Scientist: The target is a 4Fe-4S dicluster domain-containing protein from a Nitrososphaeria archaeon, and the binder is an antibody Fv.

The target sequence is MFNNMVSQFLSMSTWRGVPREIIPWYPTVIDELCNGCQKCFRMCPTKVYEWNEEKSVPIVRDPLKCIVGCSNCANACPTKAIMFPPIEILSSFERF

The starting heavy chain (HC) and light chain (LC) are VH: QVQLQQSGPELVKPGASVKISCKASGYTFTGYYMNWVKQRPGQGLEWIGRINPGYGYANYSEKFKGKATLTADKSSSTAYMHLSSLTSVDSAVYFCARQGSNIDDYLLMAYWGQGTSVTVSS VL: DILLTQSPAILSVSPGERVSLSCRASQSISEELHWYQQRTNGSPRPLIKYASTLESGIPSRFSGSGSGTDFTLNINSVESEDIADYFCQQVFSKDQTFGAGTKLELK

Which site does the antibody face?

Colleague: It faces the stretch from C34 to M43, the acidic turn at E53 and E54 with nearby S56, and a loop carrying P78 and T79. Numbering runs sequentially along each chain, without an antibody scheme. All the structures and binding outcomes here are computed predictions, not laboratory measurements.

Scientist: What does Y to R at position 106, in HC CDR3, do?

Colleague: It comes out far behind the start in the prediction. The tyrosine rests against target C37, Q38 and R42 and hydrogen bonds to Q38. With arginine, the model finds no dependable pose. Losing the ring and adding positive charge near R42 may both hurt.

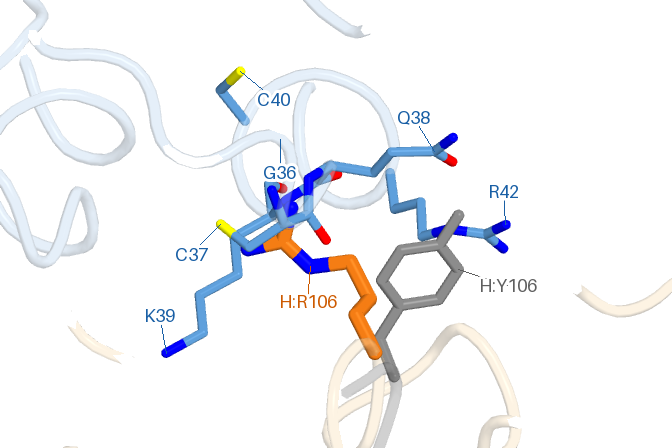
HC Y to R at position 106, overlaid on the earlier pose near target C37, Q38 and R42, with the old side chain gray, the new one orange and target residues blue. Dashes in these pictures mark polar contacts in a single prediction; a bond that most other predictions lack is treated as absent in the text.

Scientist: And N to Y at position 52, in HC CDR2?

Colleague: By the model, that is less likely to bind. The asparagine hydrogen bonds to target E53, and the variant's placement is uncertain. A bulky ring probably cannot offer that bond from the same spot.

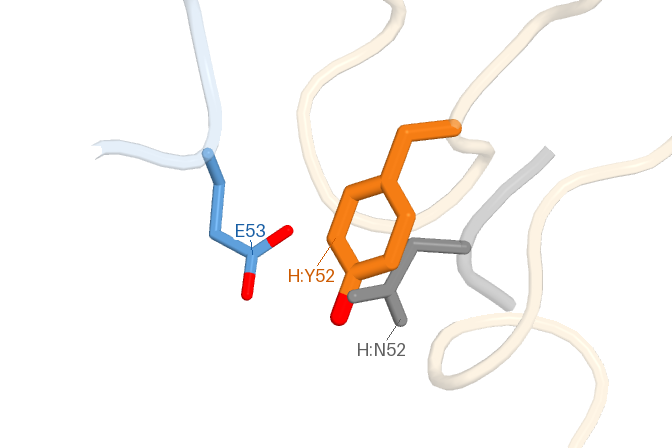
HC N to Y at position 52, beside target E53.

Scientist: How about HC Y to F at position 57 with LC E to R at position 32, in CDR1?

Colleague: The pair falls far behind in the prediction. HC Y57 lies against target E53 and E54, while LC E32 forms a salt bridge with target K39 and touches P78. The variant has no reliable pose. Arginine facing lysine suggests repulsion, but this trial cannot separate the changes.

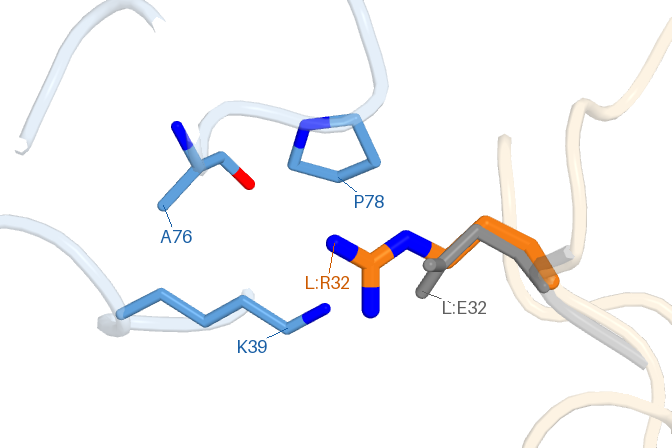
LC E to R at position 32, overlaid on the earlier pose near target K39, A76 and P78.

Scientist: What about V to D at position 91, in LC CDR3?

Colleague: The model makes it far less likely to bind, and cannot place it with confidence. The valine hydrogen bonds to target N35 through its backbone, which aspartate shares, so that contact doesn't explain the result. Perhaps the side chain helps shape the loop.

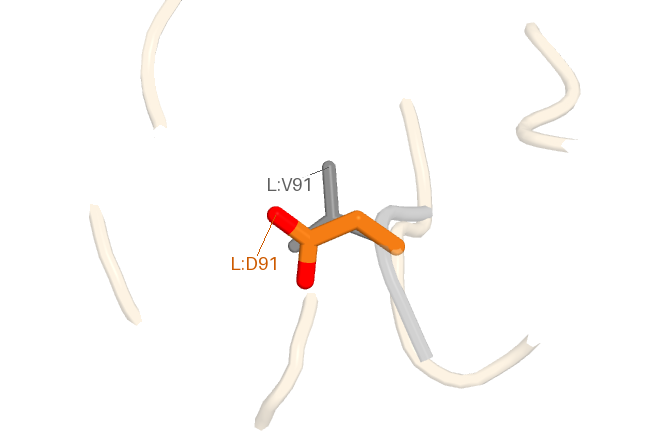
LC V to D at position 91, overlaid on the earlier pose, with no target residue near enough to draw.

Scientist: Suppose the HC takes Y to H at position 57 and L to D at position 107.

Colleague: That comes out behind in the prediction, with no settled pose. Y57 leans on the target's acidic turn, and L107, in CDR3, sits against target C37. Aspartate seems a poor partner for a fairly nonpolar cysteine, though either change could be responsible.

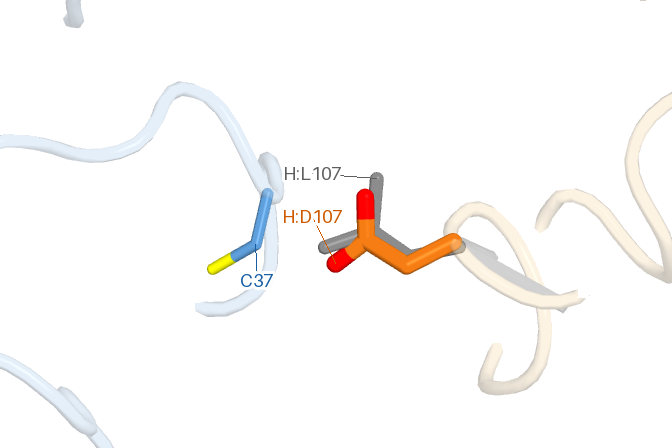
HC L to D at position 107, overlaid on the earlier pose beside target C37.

Scientist: What happens with LC E to S at position 32?

Colleague: It is far less likely to bind, by the model, and its pose is doubtful. Serine is short and neutral, so it probably replaces neither the salt bridge to target K39 nor the contact with P78. Even without a charge reversal, losing this glutamate is costly.

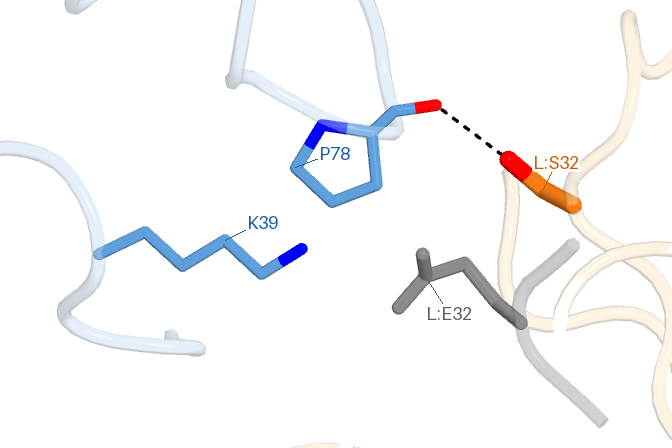
LC E to S at position 32, near target K39 and P78.

Scientist: And I to P at position 103, in HC CDR3?

Colleague: The prediction is about level, so the start remains the working design. Isoleucine nestles against target K39 and M43, whereas proline only grazes R42. That packing appears dispensable, or proline's stiffness may compensate.

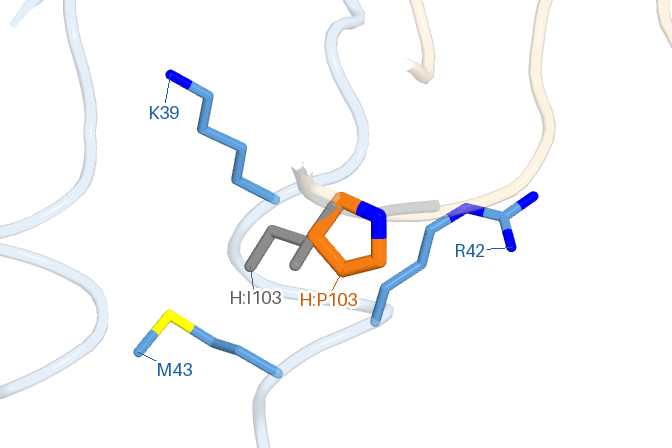
HC I to P at position 103, near target K39, R42 and M43.

Scientist: How does HC Y to E at position 57 fare with LC V to Y at position 91?

Colleague: Together they come out far behind in the prediction, without a trustworthy pose. Glutamate would put negative charge where HC Y57 meets target E53 and E54. Tyrosine might crowd the LC loop whose backbone holds target N35. Neither explanation is tested alone.

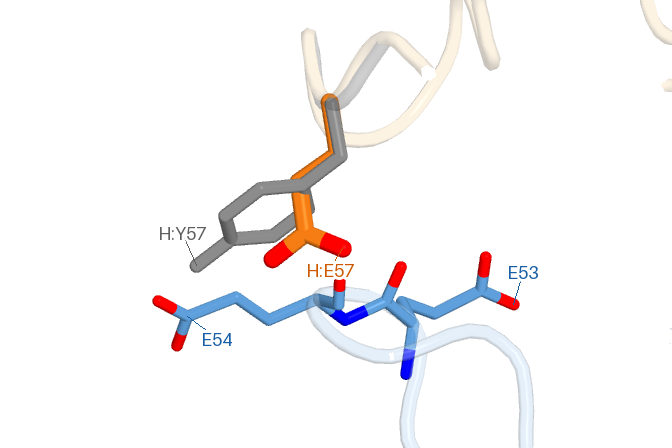
HC Y to E at position 57, overlaid on the earlier pose near target E53 and E54.

Scientist: What of HC N to Y at position 59 with LC F to Q at position 92?

Colleague: By the model, this is about as likely to bind, and it is not kept. HC position 59 trades a hydrogen bond to target S56 for packing against K55 and S56. LC position 92 still touches target T79 but drops its backbone bond to N35. Elsewhere, HC R50 bonds to S56 and HC D104 pairs with K39, while HC S101 lets go of R42. The gains and losses seem to cancel.

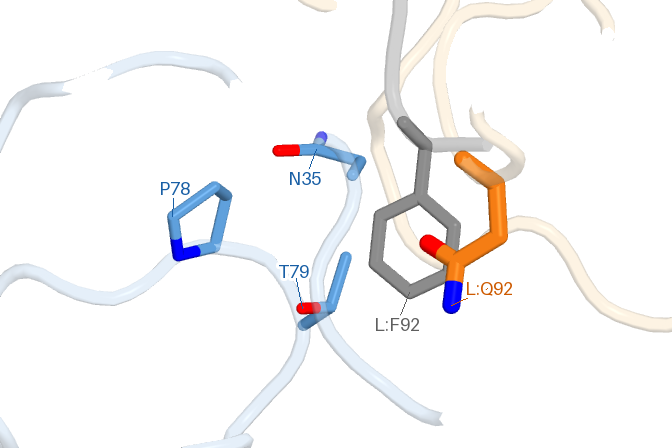
LC F to Q at position 92, near target N35, P78 and T79.

Scientist: What does N to F at position 102, in HC CDR3, do?

Colleague: It comes out ahead in the prediction and becomes the working design. Asparagine has no lasting contact with the target, but phenylalanine lies against R42, and aromatic rings suit arginine's flat, charged end. HC R50, HC N59 and LC K94 also gain hydrogen bonds to the target backbone at G36, E54 and K55, respectively, while HC S101 and LC F92 lose their backbone bonds. The benefit may therefore extend beyond the ring.

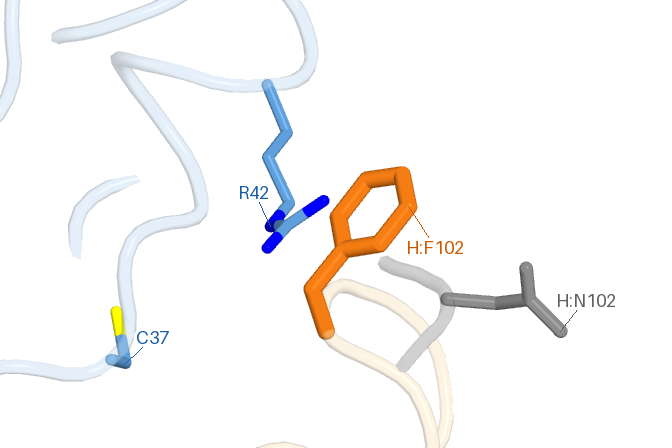
HC N to F at position 102, near target C37 and R42.

Scientist: On that design, how about Q to R at position 96, in LC CDR3?

Colleague: It draws roughly level in the prediction and is set aside. Glutamine makes no consistent contact, while arginine reaches the backbone of target N35 with a hydrogen bond. However, LC K94 loses touch with target C34, which may offset the gain.

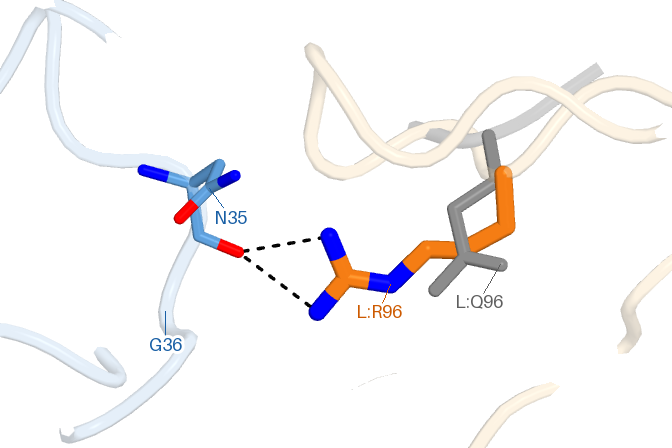
LC Q to R at position 96, near target N35 and G36.

Scientist: And Y to N at position 33, in HC CDR1?

Colleague: That is far less likely to bind, by the model. In the working design, the tyrosine hydrogen bonds to target Q38, W51 and E53 and rests on Q38. Asparagine is probably too short to bridge them, and no convincing pose emerges.

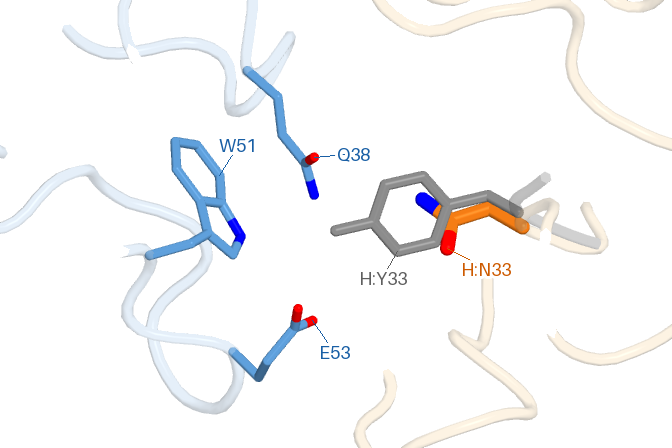
HC Y to N at position 33, near target Q38, W51 and E53.

Scientist: What about HC Y to W at position 106 with LC K to Q at position 94?

Colleague: The prediction puts them far behind, with the pose unresolved. HC Y106 now fits against target C37, K39 and P78, where tryptophan may be too large. LC K94 lies along target C34, N35 and S56 and bonds to the K55 backbone, which the shorter glutamine may not reach. Either could account for the drop.

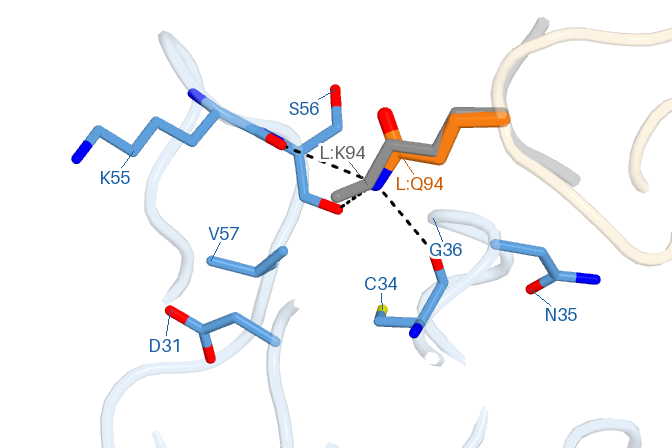
LC K to Q at position 94, near target C34, N35, K55 and S56.

Scientist: How does LC V to N at position 91 do?

Colleague: The model rates it less likely to bind, although the backbone bond to target N35 survives. HC CDR3 rearranges: F102 leaves target R42, I103 and Y106 move onto it, and Y106 gives up K39 while gaining Q38. Together with the aspartate trial and the paired tyrosine trial, this suggests valine supports the neighbouring loops.

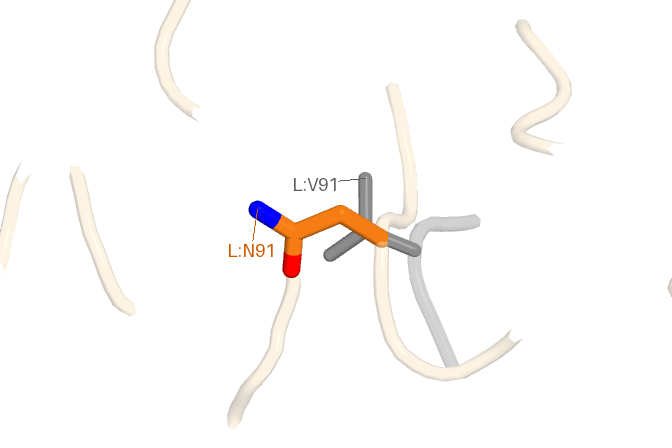
LC V to N at position 91, with no target residue within drawing range.

Scientist: And Y to N at position 55, in HC CDR2?

Colleague: This is more likely to bind, by the model, and becomes the working design. Tyrosine simply rests against target E53. Asparagine keeps that contact and adds a hydrogen bond, so a small amide appears to suit the carboxylate better.

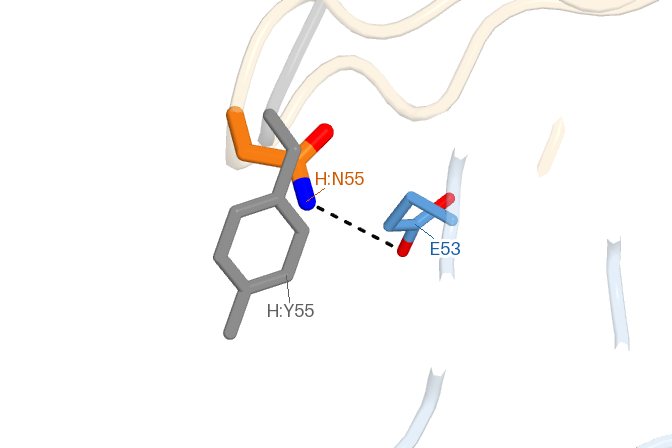
HC Y to N at position 55, beside target E53.

Scientist: What happens with HC F to Q at position 102?

Colleague: It comes out behind in the prediction. The ring now covers target Q38 and R42, whereas glutamine, like the original asparagine, finds no stable contact. HC Y106 shifts from C37 and K39 to R42, and HC N55 loses its bond to E53. The ring seems to help hold the wider arrangement.

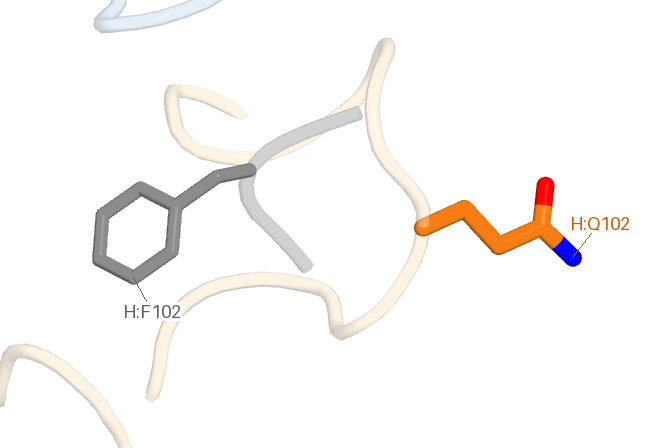
HC F to Q at position 102, with the earlier binder overlaid on the new pose and no target residue near enough to draw.

Scientist: How about HC Y to I at position 57 with LC F to Y at position 92?

Colleague: The pair comes out ahead in the prediction and is carried forward. HC Y57 touches target E53 at this stage, while isoleucine reaches both E53 and E54, presumably along their nonpolar stems. LC position 92 stays against target T79. HC Y33 gains packing on Q38 and E53 and a hydrogen bond to W51, while HC N55 packs less against E53. Neither change can claim the credit alone.

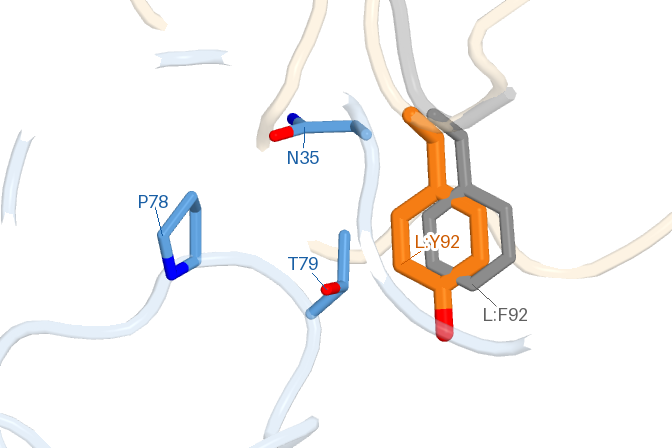
LC F to Y at position 92, near target N35, P78 and T79.

Scientist: Which design is best overall?

Colleague: That one, which has a confidently predicted interface and is far more likely to bind than the start, by the model. It combines HC Y to N at position 55, Y to I at position 57 and N to F at position 102 with LC F to Y at position 92.

Its sequences are VH: QVQLQQSGPELVKPGASVKISCKASGYTFTGYYMNWVKQRPGQGLEWIGRINPGNGIANYSEKFKGKATLTADKSSSTAYMHLSSLTSVDSAVYFCARQGSFIDDYLLMAYWGQGTSVTVSS VL: DILLTQSPAILSVSPGERVSLSCRASQSISEELHWYQQRTNGSPRPLIKYASTLESGIPSRFSGSGSGTDFTLNINSVESEDIADYFCQQVYSKDQTFGAGTKLELK

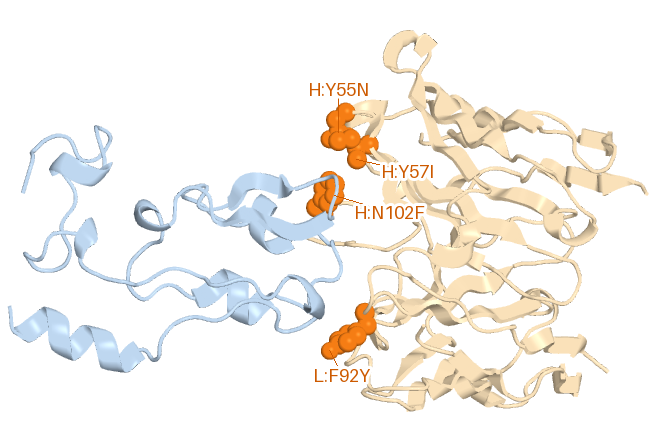
The whole final complex, with the target pale blue, the binder pale orange and side chains that differ from the start as orange spheres.

Scientist: So what does this target want from a binder?

Colleague: The predictions favor neutral hydrogen-bond donors around target E53: tyrosine at HC position 33, which also reaches Q38 and W51, and asparagines at HC positions 52 and 55. Around target C37 to R42, they favor aromatic rings, with phenylalanine at HC position 102 and tyrosine at 106. They also favor valine at LC position 91 and glutamate at LC position 32, although the final pose shows that glutamate against P78 without its salt bridge.

Support for HC I57 and L107 and for LC Y92 and K94 is weaker, since those positions change only in pairs. HC position 103 and LC position 96 each tolerate the substitution tried.

The predictions argue against arginine at HC position 106, a bulky ring at HC position 52, amides at HC positions 33 and 102, serine at LC position 32, and polar replacements for LC V91.